The binder covers a patch of bacterial 4-carboxymuconolactone decarboxylase where an alanine-rich helix near the N-terminus lies beside loops and helix ends bearing charged side chains and exposed backbone groups. It is a helical minibinder of 89 residues and meets this surface with its third and fourth helices.

The target sequence is: MSEENRRAAGEAMFERVYGAVVPVPPPEKRDTFVNGTIDHLFGEIWTRDVLDIRSRRLLILGAVLALGEVGIQEVQLRAALANGELTSDEAREILVFMVNYIGYPRASSFQQVLNRVLSDRE

The starting binder is: SKEAEELLREIAEKAKGDKKIFSLLEKAVEEARKGNFDMARRYFHEFLEEALKAAFKGNVVAQNKAYKKLRELLNDPEAVARIYEEVNQ

Predicted complex (target, then binder):
Amino acid sequence: MSEENRRAAGEAMFERVYGAVVPVPPPEKRDTFVNGTIDHLFGEIWTRDVLDIRSRRLLILGAVLALGEVGIQEVQLRAALANGELTSDEAREILVFMVNYIGYPRASSFQQVLNRVLSDRE
Amino acid sequence: SKEAEELLREIAEKAKGDKKIFSLLEKAVEEARKGNFDMARRYFHEFLEEALKAAFKGNVVAQNKAYKKLRELLNDPEAVARIYEEVNQ
Repeated sequence: MSEENRRAAGEAMFERVYGAVVPVPPPEKRDTFVNGTIDHLFGEIWTRDVLDIRSRRLLILGAVLALGEVGIQEVQLRAALANGELTSDEAREILVFMVNYIGYPRASSFQQVLNRVLSDRE
Repeated sequence: SKEAEELLREIAEKAKGDKKIFSLLEKAVEEARKGNFDMARRYFHEFLEEALKAAFKGNVVAQNKAYKKLRELLNDPEAVARIYEEVNQ
């Protein structure tokens, strides 16, 4: 894949996954780290069809719940709901399921994110 | 938008020959008519995933650009229903 094709695929995939919540990074914000994210993470990895976008979203949600990264949890949840990947009930089910794997302190942090996000939709 | 509605019509016409894919659009319309808008969006998302993959096989950029446009319709169940009825006759 040419560099131009990989960049275009990365920008399009970023827009598909996060664009409802977060804009594609503008050129003035594209340092080495951000370019690697666009070109590799989105252009080469997210574009693979072995796992669909929803499955990859759920894997990331599990990881960031375990890490306790509440800001990233919010971005993921808002994007998934905006795209129709999850219903509100499915989002609530993530909390019910994941507390058993990440424990109550981290699950309680996610609960606060979840309640805020779902309240904003009402 | 008119562009999103025309694109949905084209995608739905192509999907009409695949009963599995087309039934997802049908379910989205059925749920919206019941007022179950969360489930309607969920089925419409599934429809778009399958229908765009079929319509633009091997062209992820085209799939994702079409998805961005069609995402507008996730919150316009009347437009989706109208287009479904037109395609389904």

All structures, and all gains or losses in binding, are computed rather than measured. Each mutant is made from and compared with the template, the best design so far.

In the starting template, D38A/R41L/R42K/L74D alters four positions. Binder D38 hydrogen-bonds to target S88 and pairs with target R121, near which binder R41 also lies; binder R42 pairs with target E90, and binder L74 rests on target N83. Predicted recognition in this mutant is far poorer than in the template. No reliable bound arrangement emerges. Lost polar contacts may be responsible, but no substitution can be singled out.

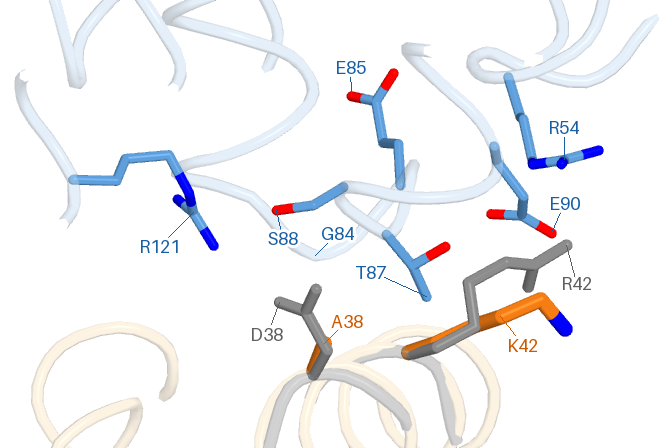
R42K and D38A laid onto the template's pose, with old side chains gray, new ones orange, and target residues, including S88, E90 and R121, blue. In every panel, a dashed line is a polar contact in that particular model; a bond that most other predictions lack is treated as absent in the text.

R41Q/N64Q replaces the arginine near target R121 and a helix 4 asparagine that touches target A12 and M13 and hydrogen-bonds to target R16. The pair is predicted to weaken binding. Binder Q41 grazes target G84, while binder Q64 loses the M13 contact and the hydrogen bond. Binder D38 also loses its salt bridge, so the cost may be spread over both helices.

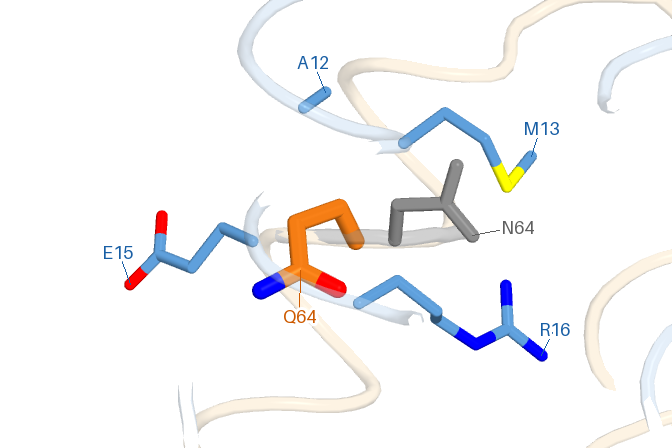
N64Q beside target A12, M13, E15 and R16.

R41T/V61I changes the same arginine and a helix 4 valine seated on target A8 and A9. Introduced into the template, these substitutions impair modelled binding. The isoleucine keeps both alanine contacts, the threonine skims target G84, and binder Y67 no longer packs against target N83. These small shifts offer no clear explanation.

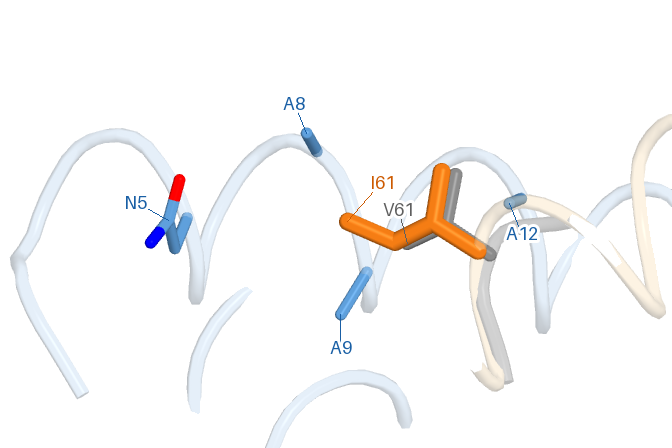
V61I beside target A8 and A9.

R42M/N64L/Y67I/K68L puts hydrophobic side chains in place of four polar ones, which bond respectively to target E90, R16, the N83 backbone and E15. Here, predicted binding gets much worse. The complex cannot be modelled with confidence, plausibly because the new side chains cannot supply those salt bridges and hydrogen bonds.

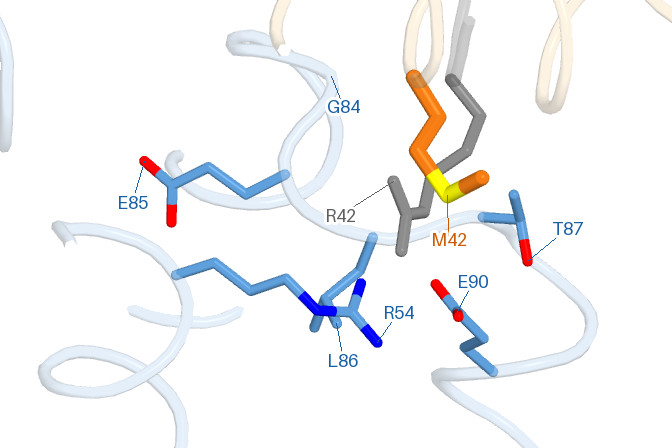
R42M with target R54, E85, T87 and E90.

D38Y/V61F/N64L/Y67E replaces binder residues that touch, in order, target S88, the A8 and A9 pair, R16 and N83. Computed binding after this change is greatly reduced, and the binder finds no dependable placement. Crowding by the new aromatic rings and loss of hydrogen bonds are both possible causes.

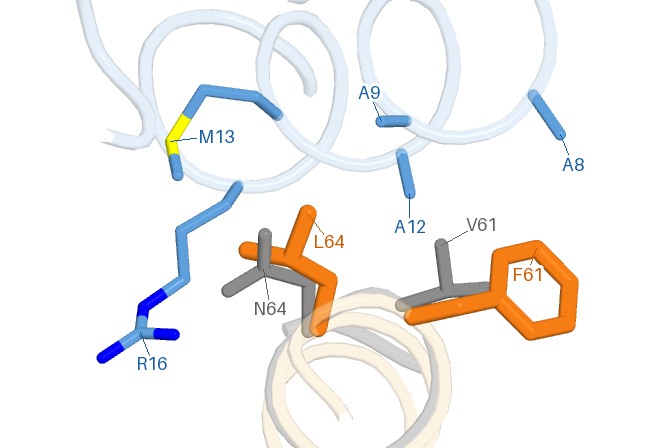
N64L and V61F laid onto the template's pose, near target A8, A9, A12, M13 and R16.

R42I removes a helix 3 arginine that lies against target R54 and T87, hydrogen-bonds to the target E85 backbone and pairs with target E90. It yields a binder expected to grip far less firmly, with no convincing docked position. A short, branched hydrocarbon cannot replace arginine's reach and charge, which apparently outweigh any repulsion from target R54.

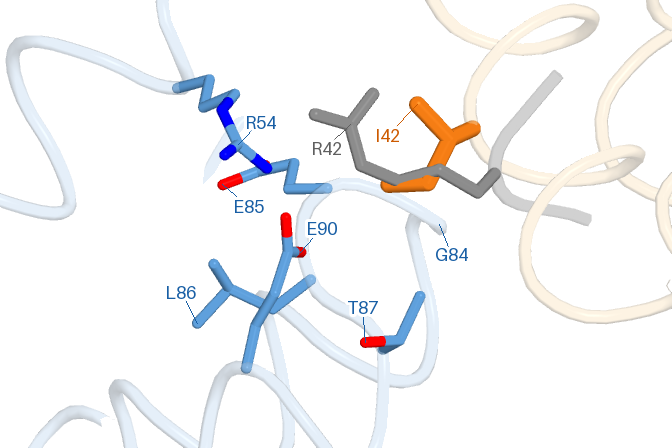
R42I amid target R54, E85, T87 and E90.

R41G/R42E removes the side chain near target R121 and reverses the charge facing target E90. In this mutant, predicted recognition is far poorer, and the binding geometry is uncertain. Glutamate probably repels E90, and glycine may also loosen helix 3.

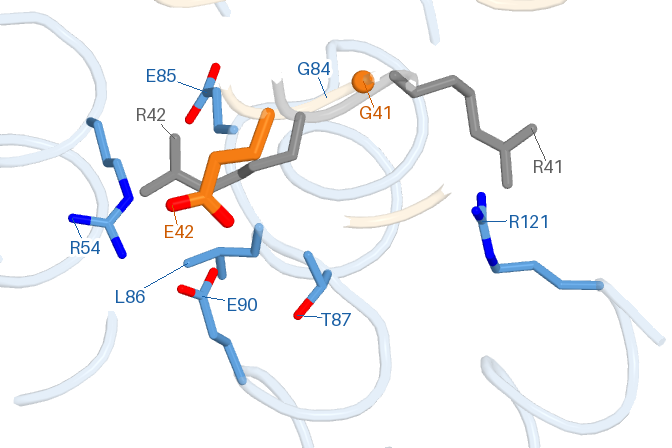
R42E and R41G with target R54, E90 and R121.

D38L/L74E replaces the aspartate that contacts target T87, S88 and R121, and the leucine on target N83. The combination weakens computed binding. Binder L38 keeps only the T87 contact, and binder E74 just reaches target A82. Binder R41 gains hydrogen bonds to the target backbone at L81 and A82, seemingly too little to offset the losses.

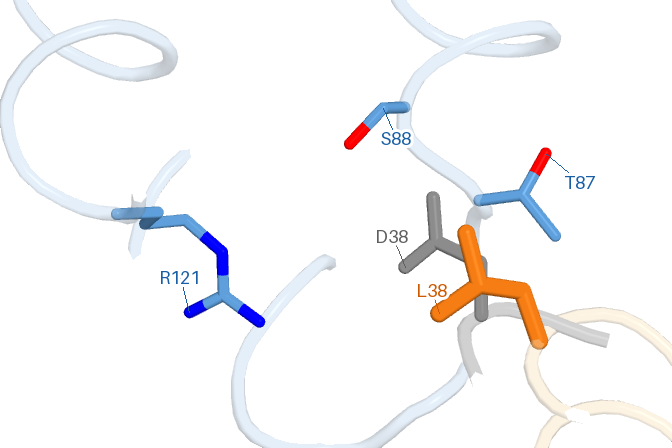
D38L beside target T87, S88 and R121.

R41E/H45R/N64I/R71P changes the residues near target R121 and R16, together with a histidine bonded to the target N83 backbone and an arginine paired with target E15. In the template, this set is predicted to impair binding severely. No trustworthy complex results. Proline may disrupt helix 4, though its effect is inseparable from the others.

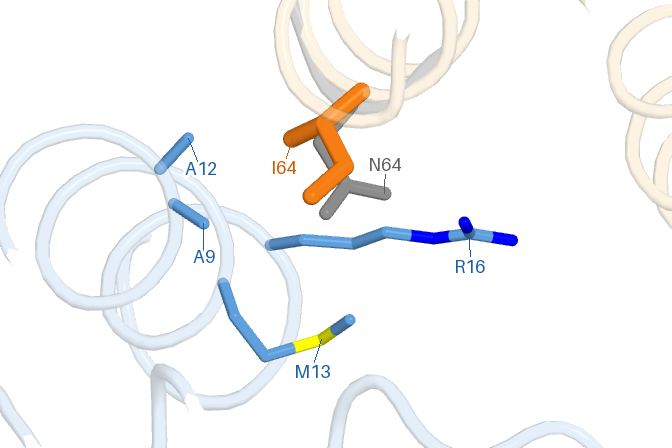
N64I near target A9, A12, M13 and R16.

H45N/E49D shortens two helix 3 side chains: the histidine lying along target N83, G84 and E85, and a glutamate paired with target R16. With this pair, predicted binding gets better, and the mutant becomes the template. Binder N45 nestles against target N83 and G84, binder D49 preserves the salt bridge, and binder M39 now rests on target T87. Shorter side chains may fit more comfortably here, despite the loss of hydrogen bonds to the target backbone, but neither substitution is tested alone.

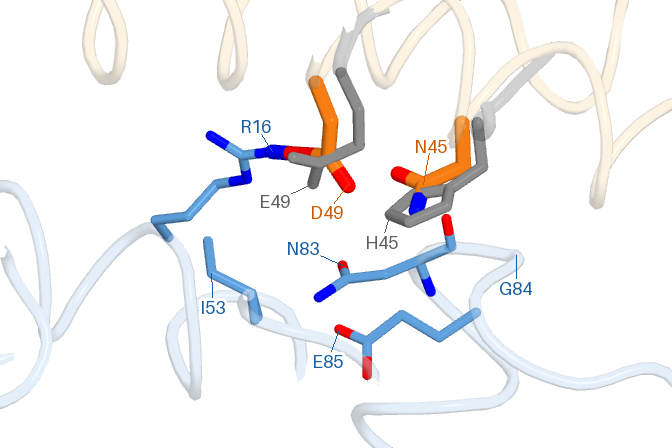
H45N and E49D with target R16, N83, G84 and E85.

R41Y/R71A replaces the arginine near target R121 and the one that pairs with target E15 and covers target A20. Modelled binding afterward is sharply reduced, with no well-defined complex. Truncating binder R71 is a plausible cause, although the tyrosine may contribute.

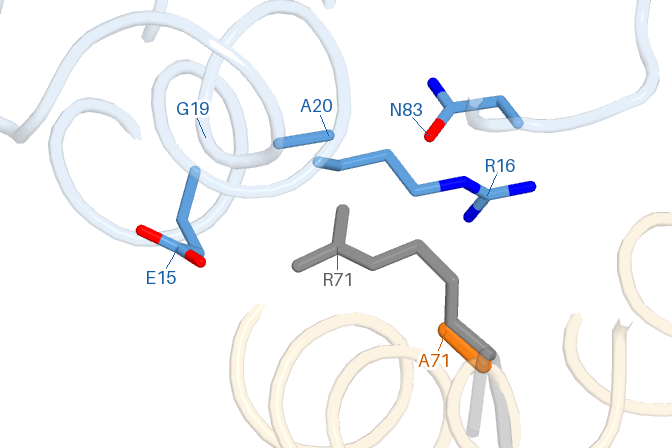
R71A laid onto the template's pose, near target E15, A20 and N83.

N64E puts a charge where the binder's asparagine touches target A12 and hydrogen-bonds to target R16. The resulting binder is predicted to hold the target more firmly and is carried forward. The glutamate lies against target A12, M13 and R16 and forms a salt bridge with that arginine, the likely source of the gain.

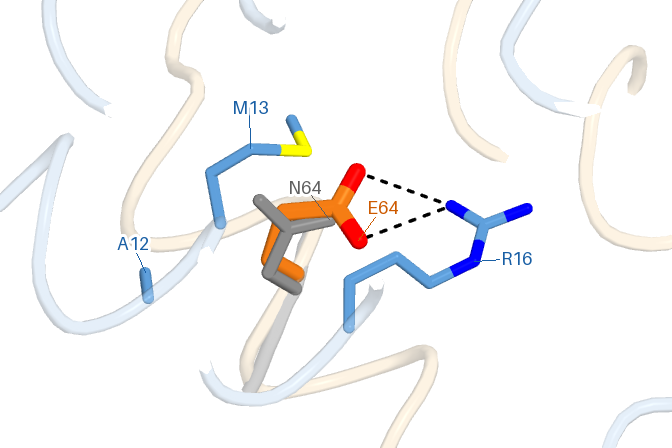
N64E beside target A12, M13 and R16.

R41Q, by itself, neutralizes the positive charge close to target R121. Predicted recognition is poorer than in the template. The glutamine makes only glancing contact with target G84 and R121, and binder D38 loses its salt bridge to R121. That loss may outweigh any relief of repulsion in this template.

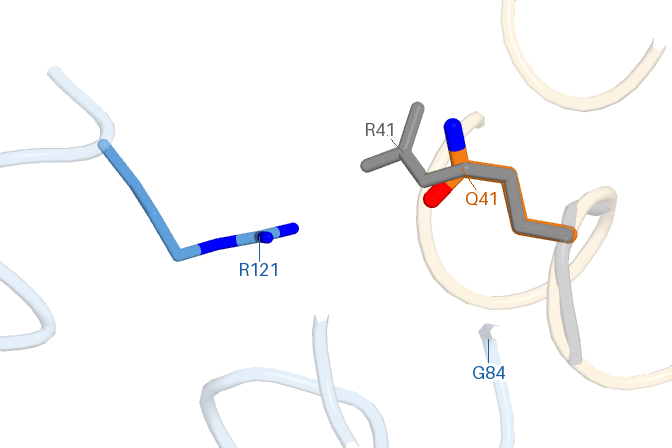
R41Q with target G84 and R121.

M39L/Y67R changes a methionine that now only brushes target T87 and a tyrosine lying across target R16 and N83. The pair greatly weakens computed binding. The leucine remains as peripheral as the methionine was, whereas binder R67 loses the N83 contacts and sets a positive charge against target R16, making it the likelier cause.

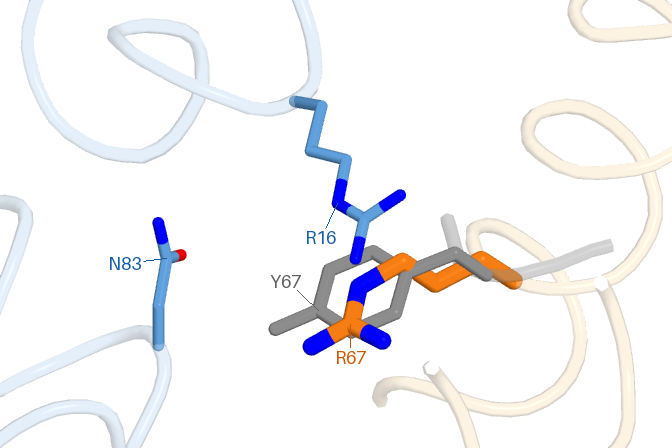
Y67R beside target R16 and N83.

I11L/R41Q/A62L/E64N alters two residues with no lasting target contact, binder I11 in helix 1 and A62 in helix 4, along with the arginine near target R121 and the glutamate paired with target R16. Introduced together, they improve predicted binding, and all four enter the template. Binder N64 now hydrogen-bonds to target E15, and binder Q41 skims target G84. Binder M39, N45 and V60 gain packing against target T87, E85 and M13, respectively, although binder D38 loses its salt bridge. Since R41Q alone is unfavorable and E64N undoes an earlier gain, the leucines may adjust how the helices sit, but no mutant isolates them.

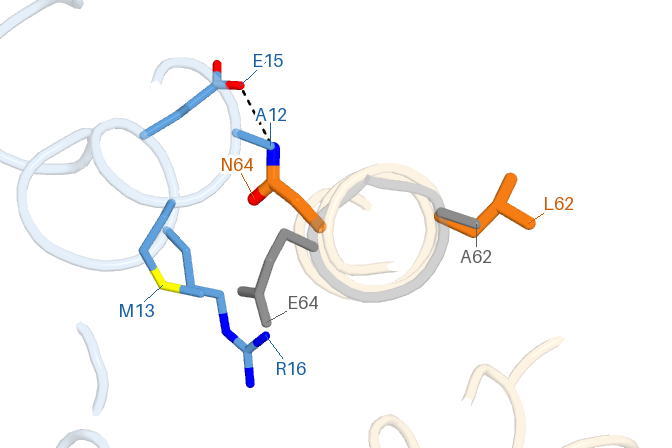
E64N and A62L with target A12, M13, E15 and R16.

Q41K restores a positive charge where the glutamine scarcely meets target G84. In this case, predicted binding gets much worse. The lysine sits near target R121; binder D38 regains its salt bridge, while binder N45 and V60 lose packing against target E85 and A9. Repulsion alone is an incomplete explanation, because arginine outperforms glutamine here in the previous template.

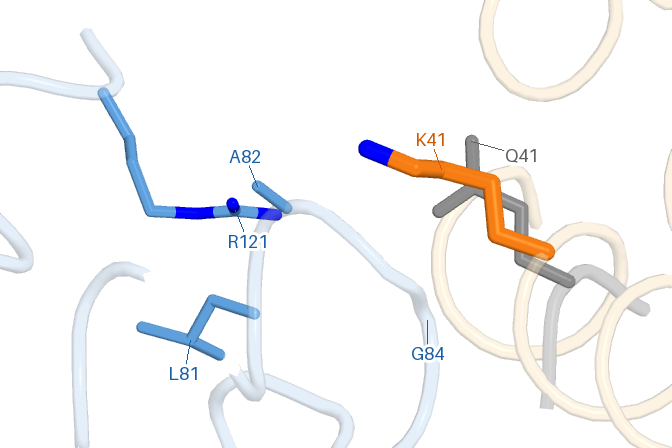
Q41K near target L81, A82, G84 and R121.

The best design therefore carries I11L/R41Q/H45N/E49D/A62L, with position 64 back at asparagine. It is predicted to bind far better than the starting binder, through a confidently modelled interface.

Its sequence is: SKEAEELLRELAEKAKGDKKIFSLLEKAVEEARKGNFDMAQRYFNEFLDEALKAAFKGNVVLQNKAYKKLRELLNDPEAVARIYEEVNQ

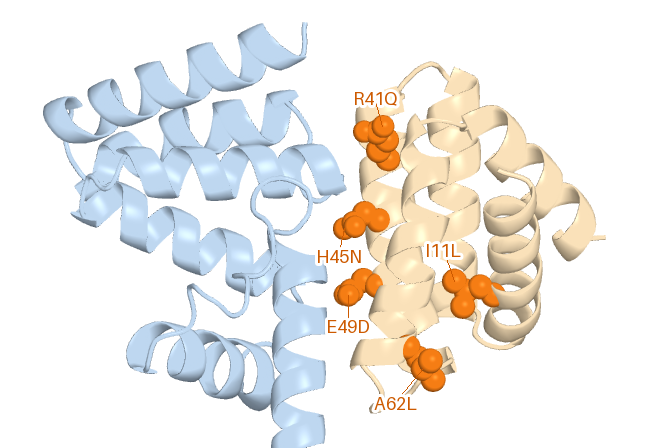
The final complex, with the target pale blue, the binder pale orange and side chains that differ from the start as orange spheres.

The predictions favor a binder that meets this target with polar side chains supported by compact hydrophobic contacts. On helix 3, they favor arginine at 42 for target E90, aspartate at 38 for the target S88 backbone, and the short pair N45 and D49, facing the target's G84 loop and R16. On helix 4, binder V60 and V61 cover the alanine-rich helix, and binder Y67 spans target R16 and N83. Binder K68 pairs with target E15, while binder R71 and L74 meet target N83. Position 64 suits asparagine or glutamate according to its surroundings, and the choice at 41 likewise appears to depend on context.

The clearest things to avoid are isoleucine in place of binder R42 and, in the final design, lysine at 41. Mutants with several substitutions also argue, less directly, against any other replacement tried at 42, a positive charge at 67, the loss of binder R71, and exchanging the interface's polar side chains for hydrophobic ones.